Biochemist: The target is a bacterial DUF4384 domain-containing protein: MKTRGVIYHHKQLVFHNGFTGKKYLILLNSPGKNEPYLFVKTTSQKKDKPTTPGCIKNHSLFFIPSGKTFFKLDTWVQLFEIYPILPQDIDANKDITIDGSLNIKMIDDIVNCLFECEEDNISSVFKELLRPPIHDSLLKLKEKFDKSR

The starting binder is a nanobody: EVQLVESGGGLVQPGGSLTLSCAASGFSVRYYPMAWYRQAPGKKRELVAGINFDDNIKYMDSVKGRFTISRDNAKNSVYLQMNSLRAEDTAVYYCATSLIWRHENGNFEGLNLWGQGTLVTVSS

Structure prediction before any mutation:
Amino acid sequence: MKTRGVIYHHKQLVFHNGFTGKKYLILLNSPGKNEPYLFVKTTSQKKDKPTTPGCIKNHSLFFIPSGKTFFKLDTWVQLFEIYPILPQDIDANKDITIDGSLNIKMIDDIVNCLFECEEDNISSVFKELLRPPIHDSLLKLKEKFDKSR
Amino acid sequence: EVQLVESGGGLVQPGGSLTLSCAASGFSVRYYPMAWYRQAPGKKRELVAGINFDDNIKYMDSVKGRFTISRDNAKNSVYLQMNSLRAEDTAVYYCATSLIWRHENGNFEGLNLWGQGTLVTVSS
């Protein structure tokens, strides 16, 4: 089962400018049948990026400090680009692996940051695809139950 | 294979009509901004009409009331109905989208997937 917060490693992601590279992608939605996965890419290259943890509205970035999540390096989630990919294009692609996940709170924070930064530019269809499904609440309860065993 | 294929171009008299079609493969048009651009000889490529995922529609001023963009999700296609054609509408018409969403795509800018184009000639 593929759920929001899963971290994919794409060895040959094609960027907006046509160049390719290795990127970690964060899945923002839990798509239903025939719905695309919505990914955002990350970078560990600081350059002149701010380091305030969490949402950085004026840059459309979400900063994740190293050592608290799957990410071993300081990581910026780039919210100004969304990569919609159909399930069949994920499942058949040998250059894409599942490498980890983020917790539900962090995914909620990232999606809220995306809306704060880009809401006027995101369609109602994308907003619907990004809405947390009811089963995420059930997954949270199941995870809590499994940990208490 | 990901592609856009335009069809429906041809020779038409002033005041006539044509319907252009853009068939998409490898992705669903429902989830992407779709646009028609045109380019006349010696001119810059210009936006003619765009339709966003919410069926939000934009037209260039000179085609408003004459052209209608539409989307058929079941046929995975986008159409441009062109009525009351004028000589200045003569151009190669391109269907375009972007498979990576960026905020400028809301205005049909920065599109990076293009069809080969279909020629429309309006001549008496």
């Amino acid at each position: 089962m593929k759920t929001r917060g899963v971290i994919y490693h794409h060895k040959q992601l094609v960027f907006h400018n046509g160049f390719t590279g290795k990127k970690y992608l964060i899945l923002l939605n839990s798509p239903g049948k025939n719905e695309p996965y919505l990914f955002v890419k990350t970078t560990s290259q600081k350059k002149d990026k701010p380091t305030t943890p969490g949402c950085i509205k004026n840059h459309s970035l979400f900063f994740i400090p190293s050592g608290k999540t799957f990410f071993k390096l300081d990581t910026w989630v780039q919210l100004f680009e969304i990569y919609p990919i159909l399930p069949q294009d994920i499942d058949a692609n040998k250059d894409i692996t599942i490498d980890g996940s983020l917790n539900i709170k962090m995914i909620d924070d990232i999606v809220n940051c995306l809306f704060e930064c880009e809401e006027d530019n995101i369609s109602s269809v994308f907003k619907e695809l990004l809405r947390p499904p009811i089963h995420d609440s059930l997954l949270k309860l199941k995870e809590k139950f499994d940990k208490s065993r | 294979e990901v592609q856009l294929v335009e069809s429906g171009g041809g020779l038409v008299q002033p005041g006539g009509s044509l319907t252009l079609s853009c068939a998409a493969s490898g992705f669903s048009v429902r989830y992407y901004p779709m646009a028609w651009y045109r380019q006349a000889p010696g001119k810059k490529r210009e936006l003619v009409a765009g339709i966003n995922f919410d069926d939000n529609i934009k037209y260039m001023d000179s085609v408003k009331g004459r052209f209608t963009i539409s989307r058929d999700n079941a046929k995975n296609s986008v159409y441009l109905q062109m009525n009351s054609l004028r000589a200045e509408d003569t151009a190669v018409y391109y269907c375009a989208t972007s498979l990576i969403w960026r905020h400028e795509n809301g205005n049909f800018e920065g599109l990076n997937l293009w069809g080969q184009g279909t020629l429309v000639t309006v001549s008496s």

Where do they meet?

Structural biologist: Numbering each chain sequentially, the binder's CDR1 lies against target Pro36, Pro84, Val125 and Leu129, and CDR2 against Ser123 through Phe126. CDR3 spans target Phe15, His16, Glu81 through Tyr83, and the region around Asn121. All structures and binding effects here are computer predictions, not laboratory measurements.

Biochemist: With that design as the reference, what does mutating tyrosine 32 to phenylalanine do?

Structural biologist: Binder Tyr32 rests on target Pro84 and hydrogen-bonds to its backbone. Computed binding goes down. The mutant cannot be placed reliably, but the missing hydroxyl is the likely cause.

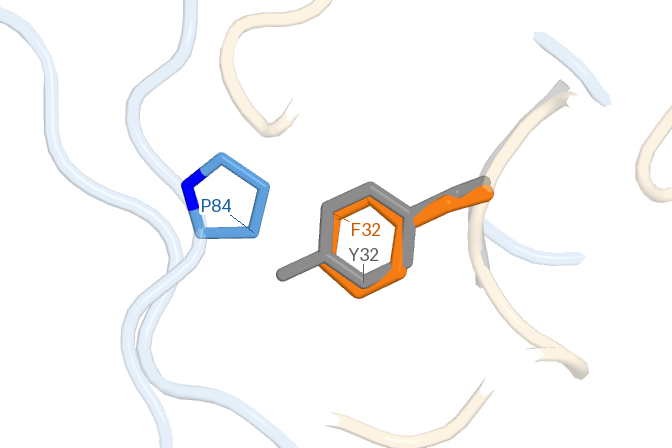
Tyrosine 32 to phenylalanine beside target Pro84, with the old side chain gray, the new one orange and target residues blue. Here and below, any dashes link polar atoms that lie close in one sampled model; only those that persist from model to model count as bonds in the text.

Biochemist: And arginine 102 to threonine, in CDR3?

Structural biologist: The arginine touches target His16 and forms a salt bridge with Glu81. The modelled interaction gets weaker. No dependable pose emerges, though a short, neutral threonine presumably cannot replace that charge pair.

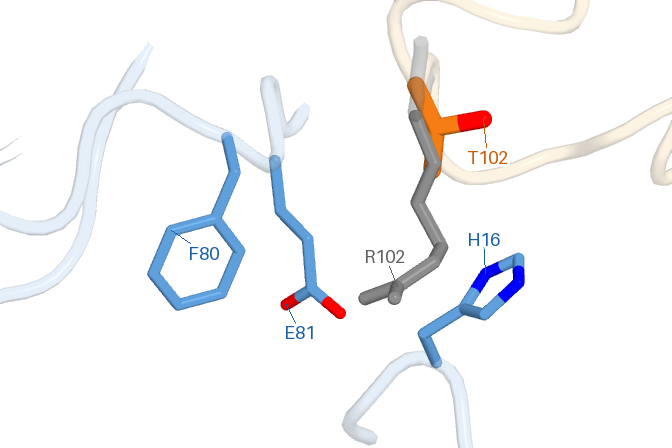
Arginine 102 to threonine, with target His16, Phe80 and Glu81.

Biochemist: What about histidine 103 to arginine?

Structural biologist: This CDR3 histidine lies against target Asn121. Computed binding goes up, and the mutant becomes the reference. Arginine keeps that contact, adding a salt bridge to target Glu118 and a hydrogen bond to Ser60, so its reach and charge probably help.

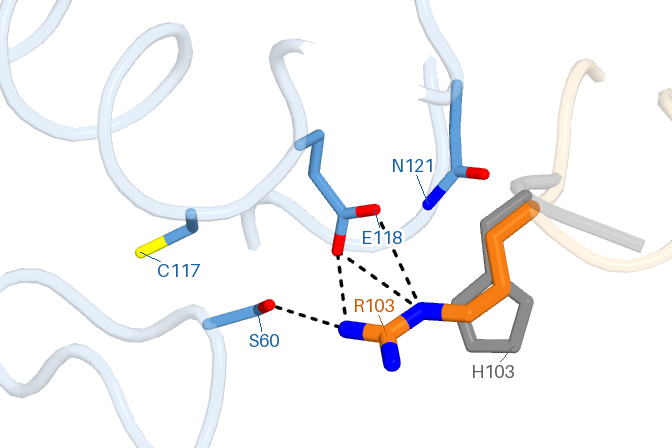
Histidine 103 to arginine, with target Ser60, Glu118 and Asn121.

Biochemist: Isoleucine 100 to phenylalanine?

Structural biologist: In the reference, this CDR3 residue sits against target Phe15, His16, Glu81 and Tyr83. The mutation weakens the modelled interaction. Phenylalanine loses Glu81 while keeping the others; perhaps a flat ring fits less well than a branched chain.

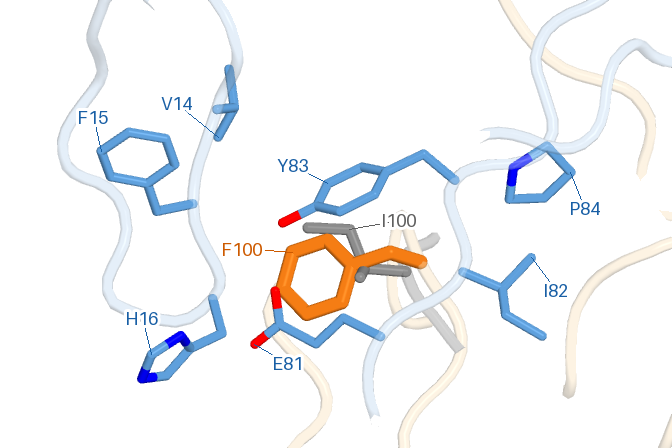
Isoleucine 100 to phenylalanine, with target Phe15, His16, Glu81 and Tyr83.

Biochemist: How does arginine 103 to tyrosine fare?

Structural biologist: The arginine engages target Ser60, Glu118 and Asn121. Computed binding drops sharply. The new contacts are uncertain, but tyrosine has no positive charge for Glu118, which may account for it.

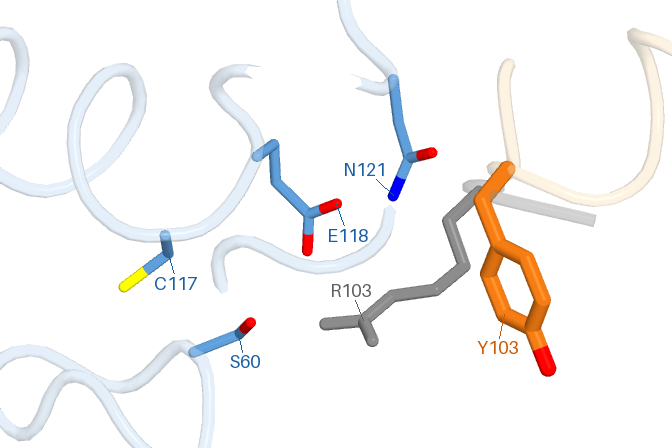
Arginine 103 to tyrosine, with target Ser60, Glu118 and Asn121.

Biochemist: Over in CDR1, tyrosine 31 to glutamate?

Structural biologist: That ring covers target Pro36, Val125 and Leu129. The modelled interaction gets far weaker, with no trustworthy pose. Putting a charge against this nonpolar patch is probably costly.

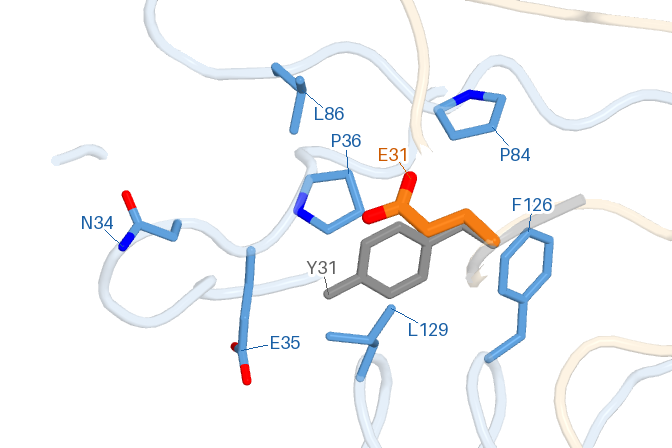
Tyrosine 31 to glutamate, overlaid on the reference pose near target Pro36, Phe126 and Leu129.

Biochemist: And asparagine 112 to valine?

Structural biologist: Asn112, in CDR3, touches target His16 and hydrogen-bonds to its backbone. Computed binding goes down. Valine only grazes His16, and its side chain cannot make that bond, a plausible reason for the loss.

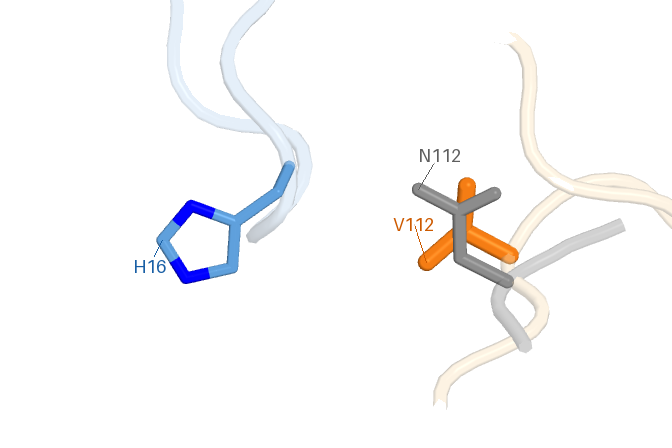
Asparagine 112 to valine, with target His16.

Biochemist: What happens with arginine 103 to isoleucine?

Structural biologist: The arginine's partners are again target Ser60, Glu118 and Asn121. The modelled interaction becomes much weaker, and the binder's placement is unresolved. As with tyrosine, hydrophobic bulk seems a poor substitute for a long, positive side chain.

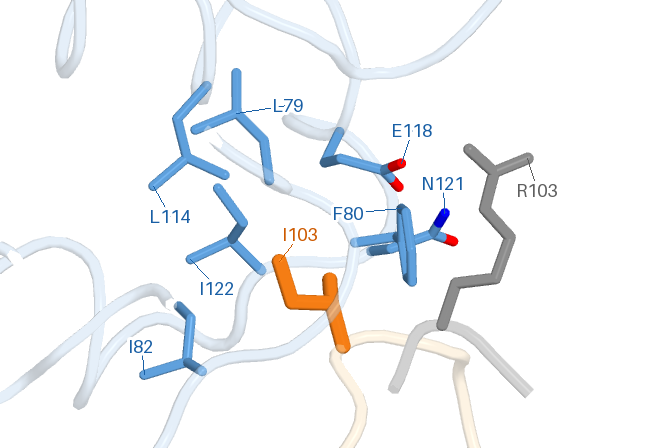
Arginine 103 to isoleucine, with target Phe80, Glu118 and Asn121.

Biochemist: Isoleucine 100 to histidine?

Structural biologist: The isoleucine contacts target Phe15, His16, Glu81 and Tyr83. Computed binding falls. Like phenylalanine, histidine retains all but Glu81. Rings of different polarity behaving alike suggests that shape matters here.

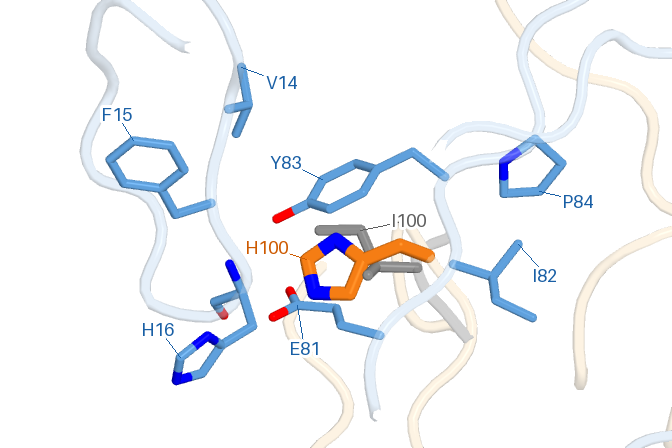
Isoleucine 100 to histidine, with target Phe15, His16, Glu81 and Tyr83.

Biochemist: Next door, tryptophan 101 to methionine?

Structural biologist: The tryptophan nestles among target Ile82, Glu118, Asn121, Ile122 and Phe126, with a backbone-to-backbone hydrogen bond to Ile82. The modelled interaction gets weaker. Methionine keeps that bond and touches Ile82, Pro84 and Phe126, but loses Glu118, Asn121 and Ile122. It is probably too slender to fill the indole's space.

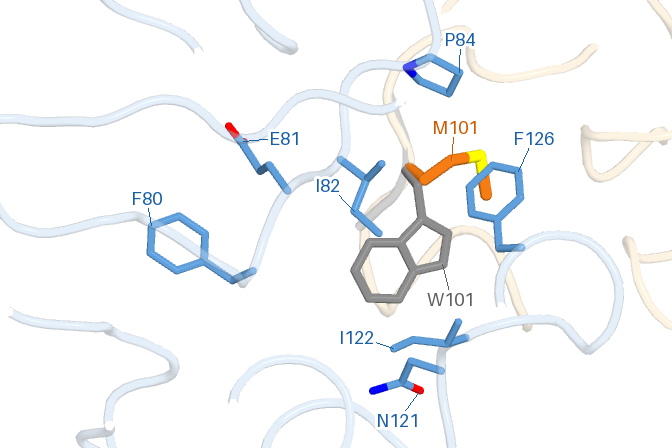
Tryptophan 101 to methionine, with target Ile82, Pro84 and Phe126.

Biochemist: What about arginine 102 to glycine?

Structural biologist: This arginine leans on target His16 and pairs with Glu81. Computed binding goes down steeply, without a reliable pose. Glycine removes the charge, as threonine does, but also gives up all side-chain packing and may loosen the loop.

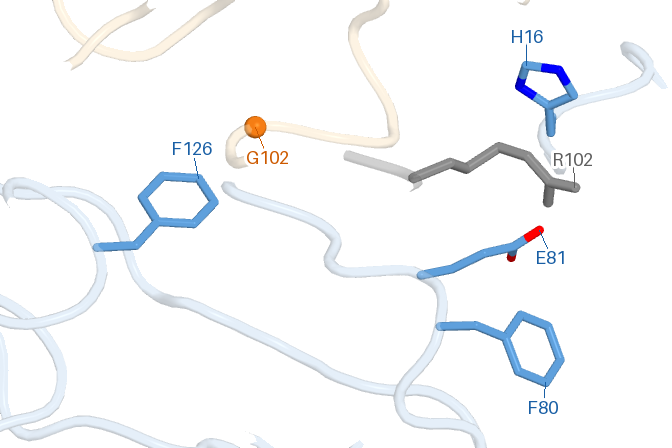
Arginine 102 to glycine, overlaid on the reference pose near target His16 and Glu81.

Biochemist: And tyrosine 31 to glutamine?

Structural biologist: The tyrosine lies across target Pro36, Val125 and Leu129. The modelled interaction is much weaker, and the mutant's contacts are unclear. Since glutamine is neutral, glutamate's charge is unlikely to be the whole story; losing the ring probably matters in both.

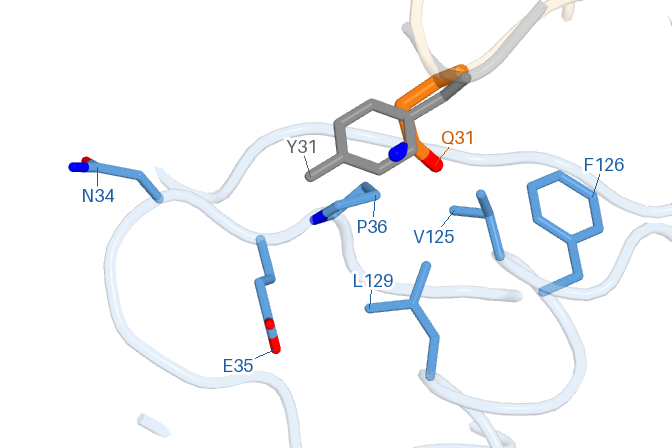
Tyrosine 31 to glutamine, overlaid on the reference pose near target Pro36, Val125 and Leu129.

Biochemist: Glycine 106 to leucine?

Structural biologist: This CDR3 glycine has no consistent contact with the target. Computed binding rises, so the reference now carries Leu106 alongside Arg103. Leucine reaches target Asn121, and the added packing likely helps.

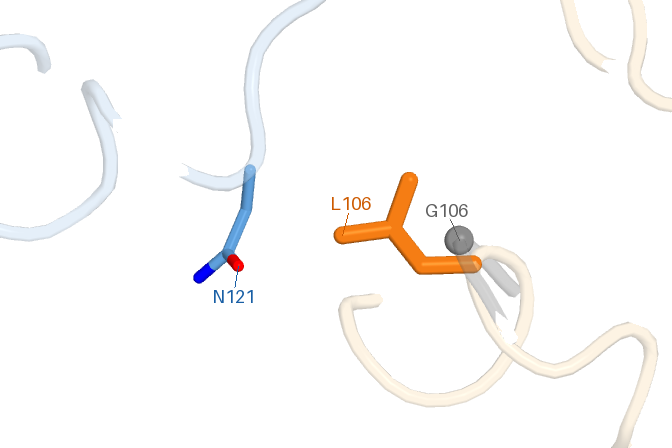
Glycine 106 to leucine, with target Asn121.

Biochemist: How about tryptophan 101 to tyrosine?

Structural biologist: In this reference, the tryptophan touches target Phe80, Ile82, Glu118, Asn121 and Phe126, with its backbone bonded to Ile82. The modelled interaction weakens. Tyrosine keeps that bond and gains Ile122 and a hydrogen bond to the Asn121 backbone, but loses Phe80 and Glu118. Elsewhere, binder Tyr32 gains a hydrogen bond to the target Pro84 backbone, while binder Arg103 loses its bond to Ser60. The new bonds apparently do not make up for the smaller ring.

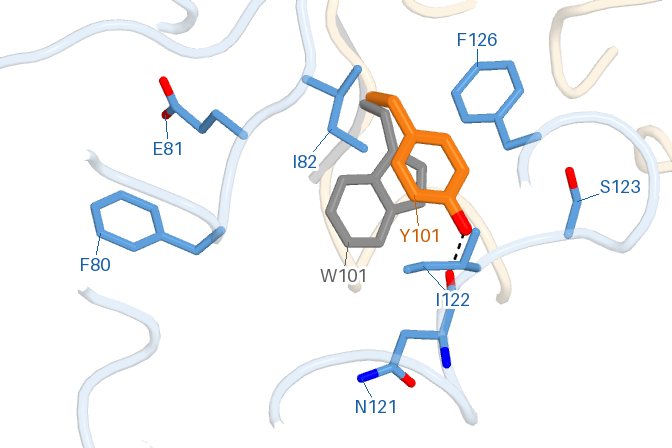
Tryptophan 101 to tyrosine, with target Phe80, Ile82, Asn121 and Phe126.

Biochemist: In CDR2, phenylalanine 53 to isoleucine?

Structural biologist: The phenylalanine meets target Ser123, Val125 and Phe126, where a loop enters a helix. The modelled interaction gets far stronger, making this mutant the reference. Isoleucine touches the same residues, and binder Tyr32 gains its hydrogen bond to the target Pro84 backbone. A branched chain may fit more snugly, but the contacts do not explain so large a gain.

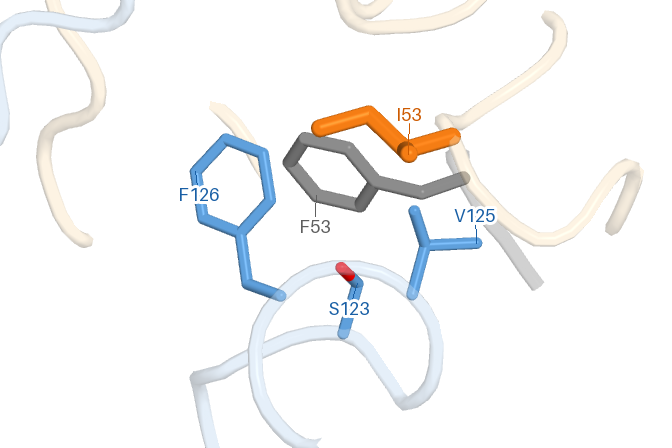
Phenylalanine 53 to isoleucine, with target Ser123, Val125 and Phe126.

Biochemist: And tyrosine 31 to alanine?

Structural biologist: The ring still covers target Pro36, Val125 and Leu129. Computed binding goes far down. Alanine merely brushes Pro36 and Phe126, and binder Asp54 stops packing against target Ser124. A methyl group seems too small for this patch.

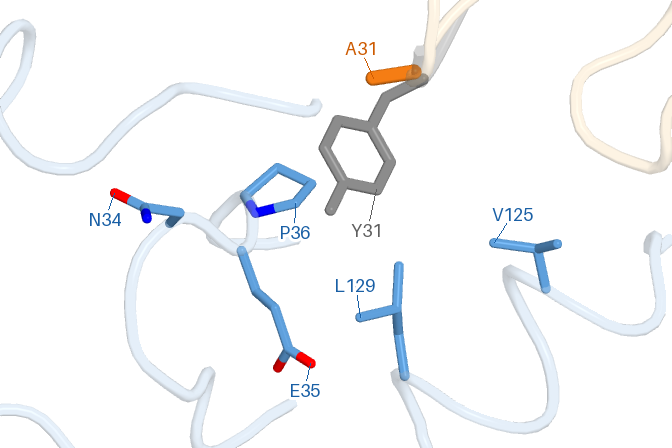
Tyrosine 31 to alanine, with target Pro36, Val125 and Leu129.

Biochemist: Which design comes out best overall?

Structural biologist: The one combining histidine 103 to arginine, glycine 106 to leucine and phenylalanine 53 to isoleucine. Its computed binding is far stronger than the starting design's, and its interface is confidently predicted.

Its sequence is: EVQLVESGGGLVQPGGSLTLSCAASGFSVRYYPMAWYRQAPGKKRELVAGINIDDNIKYMDSVKGRFTISRDNAKNSVYLQMNSLRAEDTAVYYCATSLIWRRENLNFEGLNLWGQGTLVTVSS

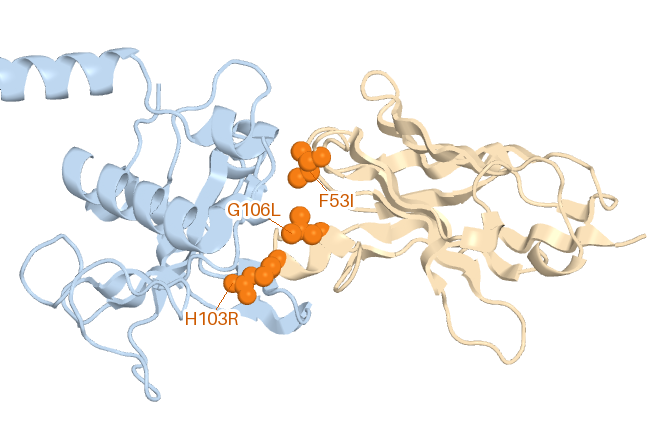
The final complex, with the target pale blue, the binder pale orange and side chains that differ from the start as orange spheres.

Biochemist: So what does this target want from a binder?

Structural biologist: The predictions favor well-fitted hydrophobic groups alongside positive charges. On the binder, that means aromatic Tyr31 over target Pro36, Val125 and Leu129, and broad Trp101 between target Ile82 and Phe126. Branched isoleucines suit position 53, against target Val125 and Phe126, and position 100, against Phe15 and Tyr83. Binder Arg102 and Arg103 pair with target Glu81 and Glu118, while Leu106 adds packing against target Asn121.

They also favor keeping the binder's Tyr32 hydroxyl and Asn112, although the latter is not among the final contacts. Binder Asp54 hydrogen-bonds to target Ser124 and Val125, and binder Arg30 touches Val125, but no mutant tests either. The changes to avoid, by these predictions, are removing the charge at 102 or 103, replacing Tyr31 with a small or nonaromatic polar residue, shrinking Trp101, and placing rings at 100 or phenylalanine at 53.